The target was a bacterial helix-turn-helix transcriptional regulator.

Target sequence: MLTPSYFAALADPTRFQIVTMLARRGRLAVAEIGREFSISAPAISQHLKVLKEAQVVLVEVQAQQRIYTINPEGIRDVEQWVNEVKQFWEQRLDALDLLLQEEVTQSNTNSSNNSTSIPRKRGKNHVK

Starting minibinder sequence: SSSEESSEERRRRKRALRRRFRALFAKFDEFIASSGEESDESRLAALLEFAQELYELKQLYYSLV

Predicted structure:
Amino acid sequence: MLTPSYFAALADPTRFQIVTMLARRGRLAVAEIGREFSISAPAISQHLKVLKEAQVVLVEVQAQQRIYTINPEGIRDVEQWVNEVKQFWEQRLDALDLLLQEEVTQSNTNSSNNSTSIPRKRGKNHVK
Amino acid sequence: SSSEESSEERRRRKRALRRRFRALFAKFDEFIASSGEESDESRLAALLEFAQELYELKQLYYSLV
Repeated sequence: MLTPSYFAALADPTRFQIVTMLARRGRLAVAEIGREFSISAPAISQHLKVLKEAQVVLVEVQAQQRIYTINPEGIRDVEQWVNEVKQFWEQRLDALDLLLQEEVTQSNTNSSNNSTSIPRKRGKNHVK
Repeated sequence: SSSEESSEERRRRKRALRRRFRALFAKFDEFIASSGEESDESRLAALLEFAQELYELKQLYYSLV
């Protein structure tokens, strides 16, 4: 189940790299993960705790080692989320296209009234 | 003058950024269409790499637009 905390956990560059490593290499102990980063083992363990609490990774105790793996139950939800972000940016690119066309049109006309005809959207104008 | 060249260069950079977004989206669509032969781990790694590149393009967008 994806939550806002799932995505917040992935927003950190170090945690993103840890998850990418787990996705590529599979099962890893904390020490194996730590060898790839220039930060302390306690800092790596704290990152893994955040990832575990957000359900991004799973942990298993094996031979007194904590072994981390990717939680597979979120992959379709990640795919859907990436697609939603893609759709958001497609809409912004469409707006950019209109702005680029409007810049050409505005440079061909000497009317500055176009910029002043846009209505104010501040609800706080009502306050006073 | 140099402000006019700056504007044309900024427009060129906006168009280039748009092309990079569109190329990334096309790559994602191909990834979705070809799914079914990859392991779950491989799929997640590709999705995370897509998300990372999208984040980088987002940063460029806000610096430029």

All structures and outcomes here were computed, with effects on binding judged from models of the complex rather than measured.

The first variant carried the substitution R18M, on the binder's first helix, and ranked better than the starting design. Arg18 had formed a salt bridge with the target's Asp97. Methionine packed against both Asp97 and Leu96, while the binder's Arg15 took over the salt bridge. The gain probably came from covering a nonpolar patch with a flexible, uncharged side chain. This variant became the template.

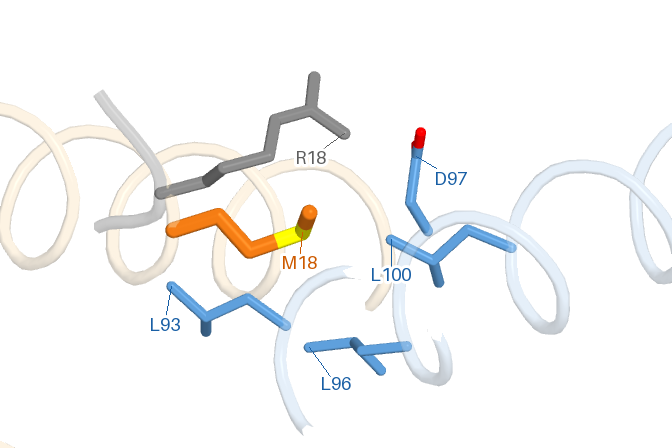
R18M near the target's Leu93, Leu96, Asp97 and Leu100, with the old side chain in gray, the new one in orange and target residues in blue. Dashes in these pictures mark polar contacts in a single prediction; the text counts only contacts that most of the models share.

Together, R22K, L47A and Y61F ranked far worse, and the template was kept. In the template, Arg22 paired with the target's Asp94, Leu47 on the second helix lay against Val78 and Glu79, and Tyr61 touched Trp89. The variant could not be placed reliably on the target. Shrinking Leu47 to alanine may have left a cavity, but the other substitutions could also have been responsible.

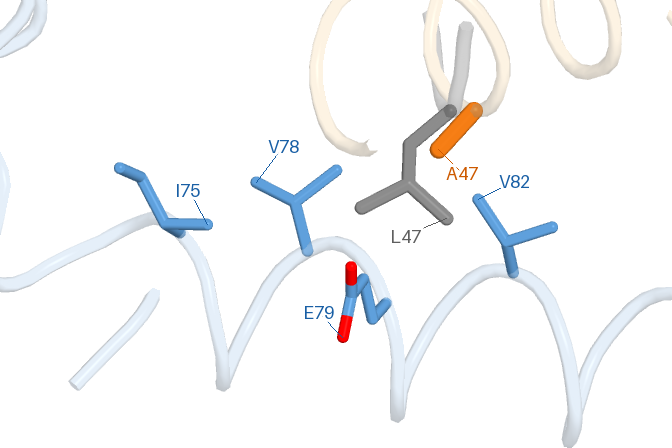
L47A beside the target's Ile75, Val78, Glu79 and Val82.

A variant with R15I, L47M and A51L was predicted to bind better. Met47 kept leucine's contacts with the target's Val78 and Glu79 and extended to Val82. Leu51 reached Val82 too, where alanine had met only Trp81. Fuller nonpolar packing here plausibly outweighed the losses: Ile15 gave up the Asp97 salt bridge and only grazed Leu100, while the binder's Phe28 and Ile32 drew away from Asn83 and Glu79, respectively. All three substitutions were carried forward.

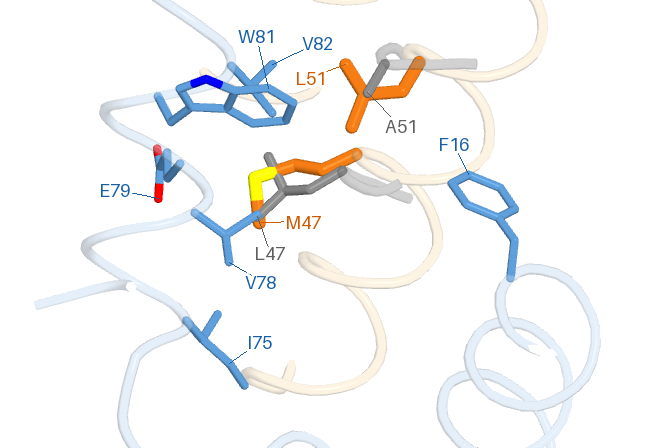
L47M and A51L among the target's Phe16, Ile75, Val78, Glu79, Trp81 and Val82.

The combination of D29K, L48I and E49L was expected to hurt binding. Asp29 had sat uncomfortably near the target's Glu90 but formed a salt bridge with Lys86, whereas lysine found no lasting partner, and the binder's Phe28 also lost touch with Lys86. Leu48 had covered the target's Phe16, Val19 and Thr20; isoleucine, which branches closer to the backbone, reached only Phe16. Leu49 lost a faint contact with Arg24. The set was dropped.

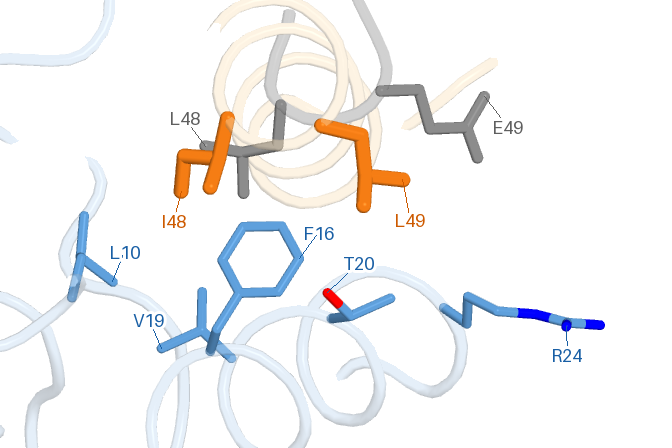
L48I and E49L with the target's Leu10, Phe16, Val19, Thr20 and Arg24.

R11H with I15Y left the ranking about where it was. Arg11 and Ile15 had only brushed the target's Leu100, and both new rings packed against it. Closer contact at this end of the interface apparently added little, and the template stayed the same.

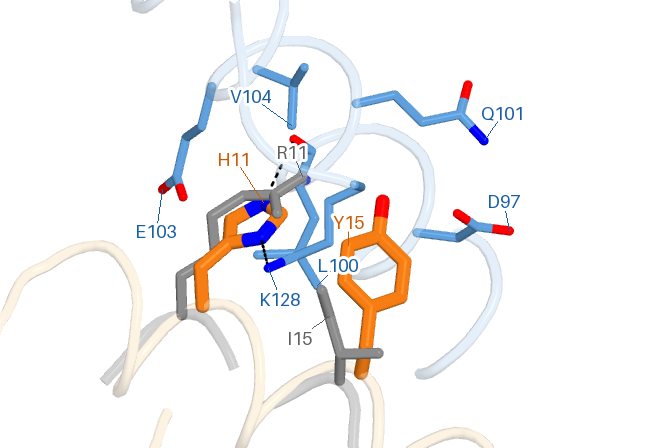
R11H and I15Y near the target's Asp97, Leu100, Glu103 and Val104.

The pair L44F and L48Y, both on the second helix, ranked worse and was not kept. Leu44 had rested on the target's Ala23, Ile70 and Ile75, but Phe44 lay against Phe16 and Val19 instead. Tyr48 held Phe16 and lost Val19 and Thr20. Two large rings a helical turn apart may have been too much for this surface, and a renewed contact between the binder's Ile32 and the target's Glu79 did not compensate.

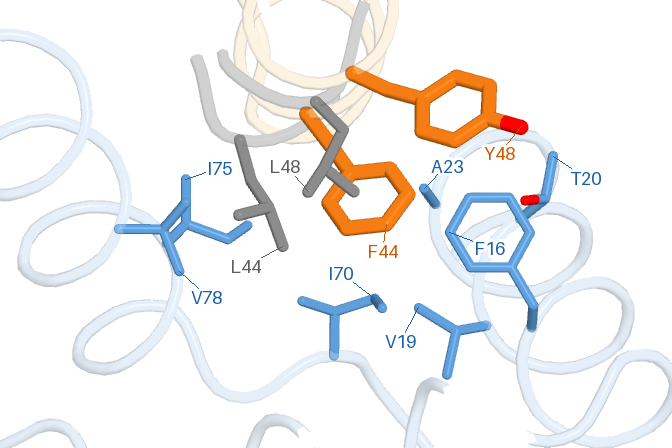
L44F and L48Y facing the target's Phe16, Val19, Thr20, Ala23, Ile70, Ile75 and Val78.

On the first helix, F28Y and I32M were expected to help. Tyr28 packed against the target's Val82 and Lys86 just as phenylalanine had. The visible difference was at position 32, where the longer methionine settled against Glu79, which isoleucine had scarcely reached. That extra reach was a plausible explanation, although a contribution from the tyrosine could not be excluded. Both entered the template.

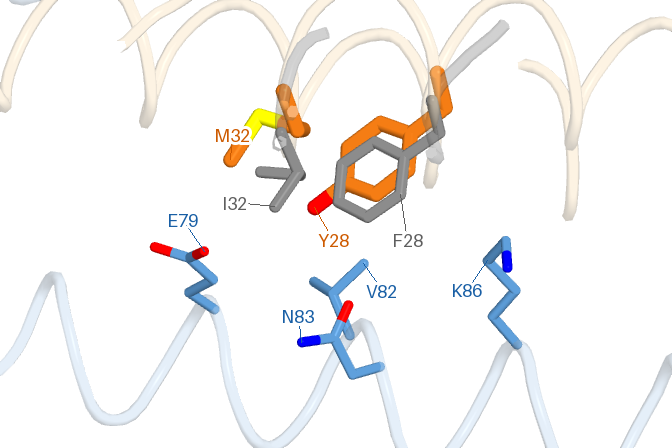
F28Y and I32M alongside the target's Glu79, Val82, Asn83 and Lys86.

Predicted binding improved with F21L, S42K and L44F. With Leu48 still in place, Phe44 kept leucine's contacts with the target's Ile70 and Ile75 and added Val19 and Val78. Leu21 retained Leu93 but gave up Trp89, and Lys42, like the serine before it, hardly met Ala23. The ring's fuller fit in a hydrophobic pocket was the likeliest benefit, which suggested that its earlier result owed much to the accompanying Tyr48. This variant became the template.

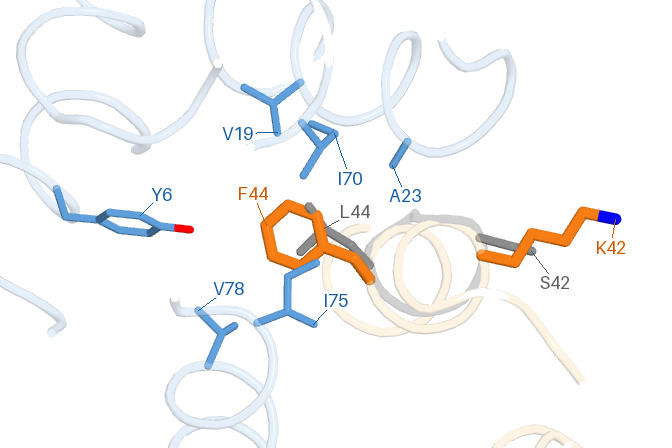
L44F and S42K with the target's Tyr6, Val19, Ala23, Ile70, Ile75 and Val78.

R43Q, L48V and L54W made a variant that ranked far worse. Gln43 traded arginine's salt bridge with the target's Glu79 for a hydrogen bond to Arg76, and the shorter Val48 lost Thr20. Trp54 added Val85 to leucine's contact with Trp89, and the binder's Asp40 and Met18 picked up Arg76 and Leu93, respectively. These gains did not rescue the variant, which was discarded. The lost charge pair, thinner packing at 48 and the bulk of tryptophan were all possible causes.

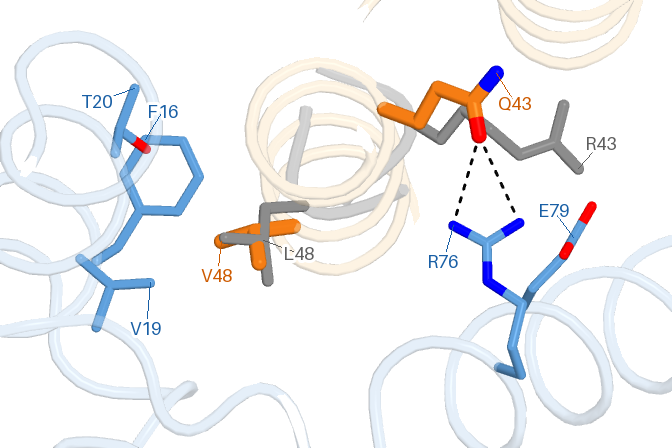
L48V and R43Q near the target's Phe16, Val19, Thr20, Arg76 and Glu79.

The substitutions L24F, S34A and E49D were predicted to weaken binding and were not adopted. Binder positions 24 and 34 had no consistent contact with the target before or after. Glu49 by now both packed against the target's Arg24 and formed a salt bridge with it, and the shorter aspartate kept only the bridge. So small a change in contacts did not clearly explain the result.

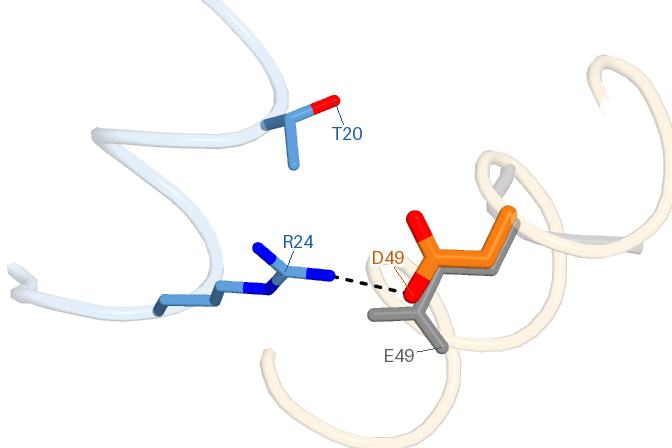
E49D beside the target's Thr20 and Arg24.

A variant combining D29E, L48M and L51V ranked below the template, which was retained. Glu29 preserved the salt bridge with the target's Lys86 and added packing there, though it remained close to the like-charged Glu90. Met48 lost Val19 and Thr20, and Val51 touched Phe16 in place of Trp81 and Val82. Both remained hydrophobic, so the likely problem was a poorer match in shape than the two leucines had provided.

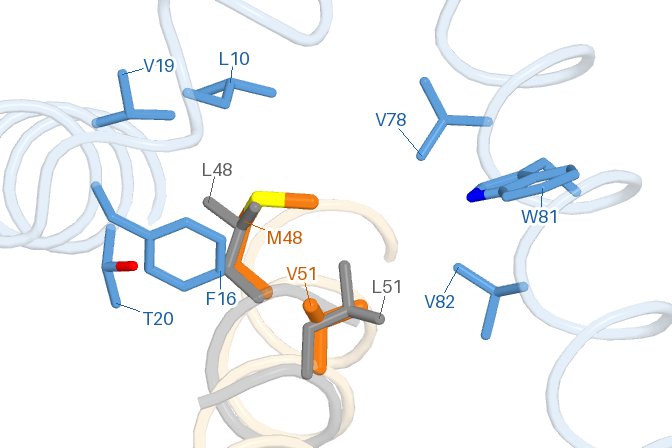
L48M and L51V among the target's Leu10, Phe16, Val19, Thr20, Val78, Trp81 and Val82.

Little changed in predicted binding with K14M, I15A and E49D. Lys14 had packed on the target's Leu100 and Ile15 had skimmed it, and neither replacement stayed in contact. Asp49 still paired with Arg24, while the binder's Met18 gained Leu93 and Tyr61 gained Leu96. Either those gains offset the losses or the Leu100 contacts mattered little. The template was unchanged.

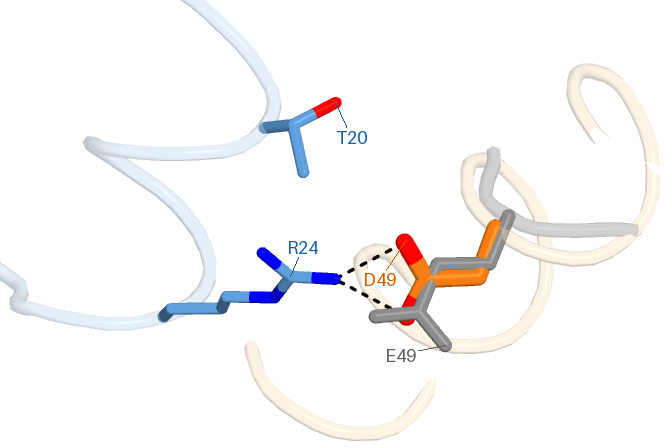
E49D with the target's Thr20 and Arg24.

With K14I, F25W and F44Y, predicted binding became far worse. Ile14 shifted from the target's Leu100 to Leu96. Phe25 had spanned Lys86, Trp89, Glu90 and Leu93, but tryptophan lost Leu93, although the binder's Met18 now touched it. The salt bridge from the binder's Arg22 to Asp94 also disappeared, as did Tyr62's contact with Trp89. Tyr44 kept its packing and gained a hydrogen bond to the target's Tyr6. The larger ring at 25 may have displaced its neighbors, or a hydroxyl may have been costly in the nonpolar pocket around 44. None was kept.

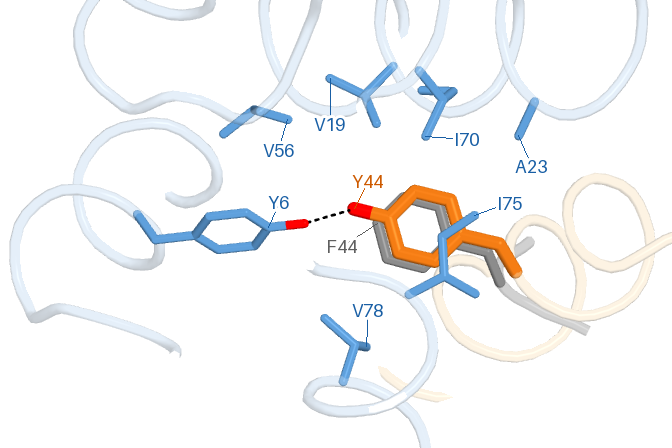
F44Y surrounded by the target's Tyr6, Val19, Ala23, Val56, Ile70, Ile75 and Val78.

I15Y, F25K and E49R also ranked far worse and were set aside. No dependable bound arrangement emerged, so only the old contacts could guide an explanation. Tyr15 had been tolerated in an earlier variant, which directed suspicion to the other two. Lys25 replaced a broadly packed ring with a positive charge near the target's Lys86, and Arg49 turned an attraction to the target's Arg24 into a likely repulsion.

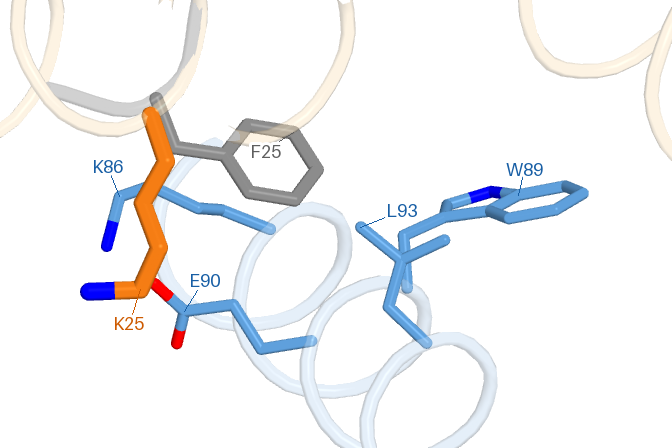
F25K with the target's Lys86, Trp89, Glu90 and Leu93, the variant being laid onto the earlier design's pose.

The variant with L21M and L60I ranked about level with the template and did not replace it. Met21 reached the target's Trp89 as well as Leu93, and the binder's Lys14 gained Leu96. Position 60 made no regular contact with either side chain. Restoring the Trp89 contact from position 21 thus brought no evident advantage.

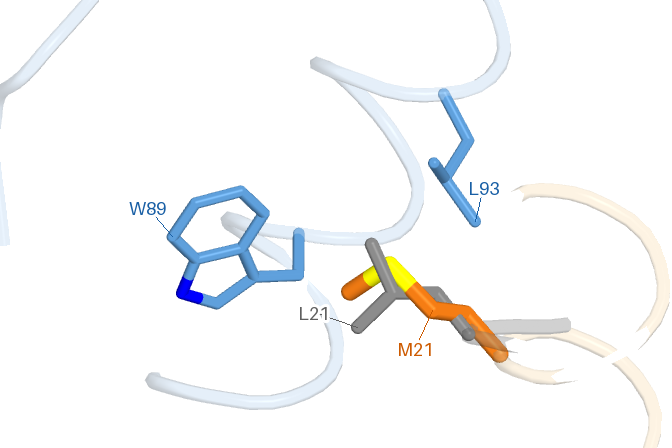
L21M next to the target's Trp89 and Leu93.

On its own, E49D made no appreciable difference to the ranking, and Glu49 stayed. Aspartate again kept the salt bridge with the target's Arg24 while losing the packing, and the binder's Met18 gained Leu93. Either acid therefore seemed adequate. This suggested that the earlier decline with L24F, S34A and E49D involved the first two, perhaps through the binder's own fold.

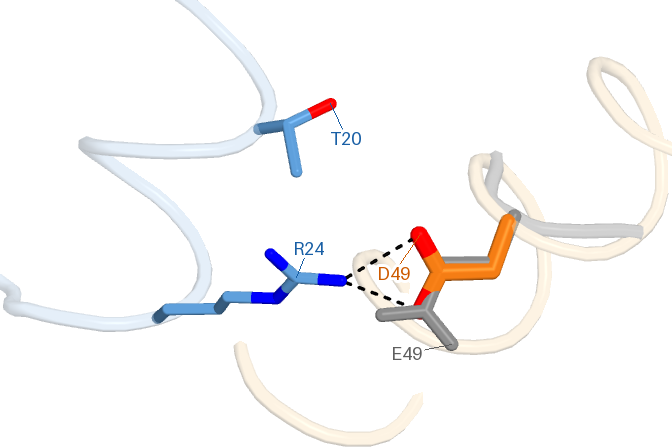
E49D facing the target's Thr20 and Arg24.

E49F together with L54F was predicted to bind worse. Phe49 lost both the salt bridge and the packing with the target's Arg24. Phe54 added Val85 to the existing Trp89 contact, and the binder's Met18 touched Leu93. Losing the acid was a plausible cause, but so was crowding at 54, where tryptophan had also appeared in a poorer variant. The template stood.

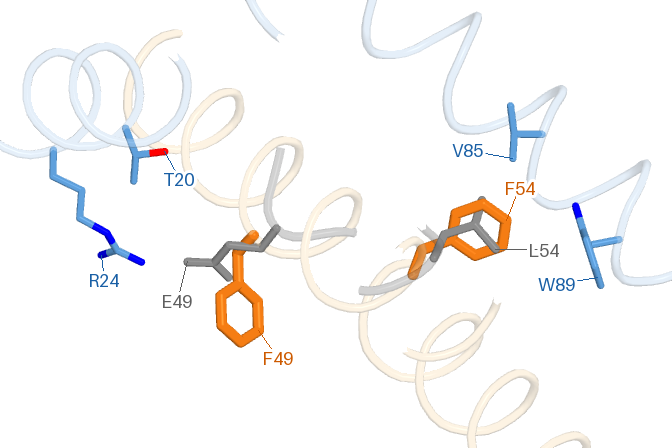
L54F and E49F with the target's Thr20, Arg24, Val85 and Trp89.

V65F, in the loop at the binder's C-terminus, was predicted to bind about as well as the template. Valine had rested against the target's Leu96, whereas phenylalanine made no sustained contact. The binder's Tyr62 also lost Trp89, while Met18 gained Leu93 and Leu100. The terminal contact appeared dispensable, and the substitution was not carried forward.

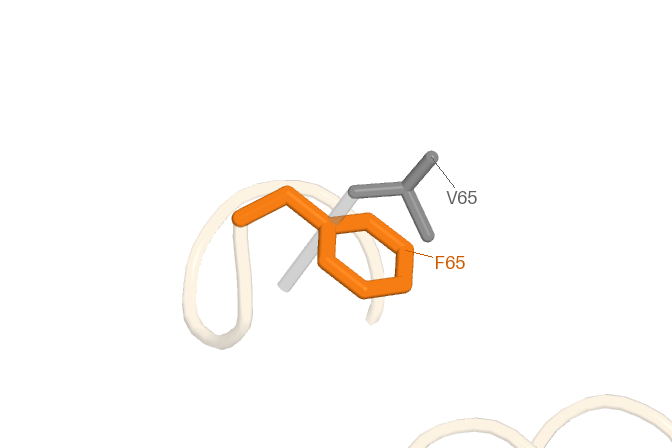
V65F, with the old binder laid onto the new pose and no target residue close enough to be drawn.

The best design overall was the template carrying R15I, R18M, F21L, F28Y, I32M, S42K, L44F, L47M and A51L. It ranked far better than the starting design, and its interface was predicted with confidence.

Final sequence: SSSEESSEERRRRKIALMRRLRALFAKYDEFMASSGEESDEKRFAAMLEFLQELYELKQLYYSLV

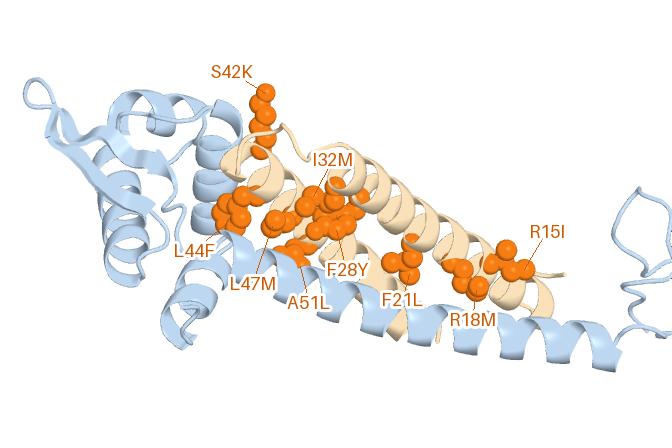
The whole final complex, with the target in pale blue, the binder in pale orange and side chains that differ from the start as orange spheres.

Overall, the predictions favored closely fitted nonpolar side chains on both binder helices, though most substitutions were judged only in groups. On the second helix, they favored Phe44 against the target's Val19, Ile70, Ile75 and Val78, Met47 along the stretch from Ile75 to Val82, and Leu51 on Trp81 and Val82. Leu48 suited the target's Phe16, Val19 and Thr20: every variant that replaced it covered less of that patch and ranked worse. On the first helix, they favored Met18 by the target's Leu96 and Asp97, Phe25 across Lys86, Trp89, Glu90 and Leu93, an aromatic ring at 28 and the reach of Met32 toward Glu79. Binder residues Leu54, Lys58, Tyr61 and Tyr62 completed the cover of Trp89.

Around this core, the better-ranked designs kept complementary charges: the binder's Arg22 for the target's Asp94, Asp29 for Lys86, Arg43 for Glu79 and either acid at 49 for Arg24. The models argued against removing or reversing those charges, shrinking 47 or 51, replacing Leu48 or Phe25, placing large rings at 54, or crowding rings into 44 and 48 together. Substitutions at binder positions 11, 14, 15 and 65, near the target's Leu96 and Leu100, showed little sign of improving predicted binding.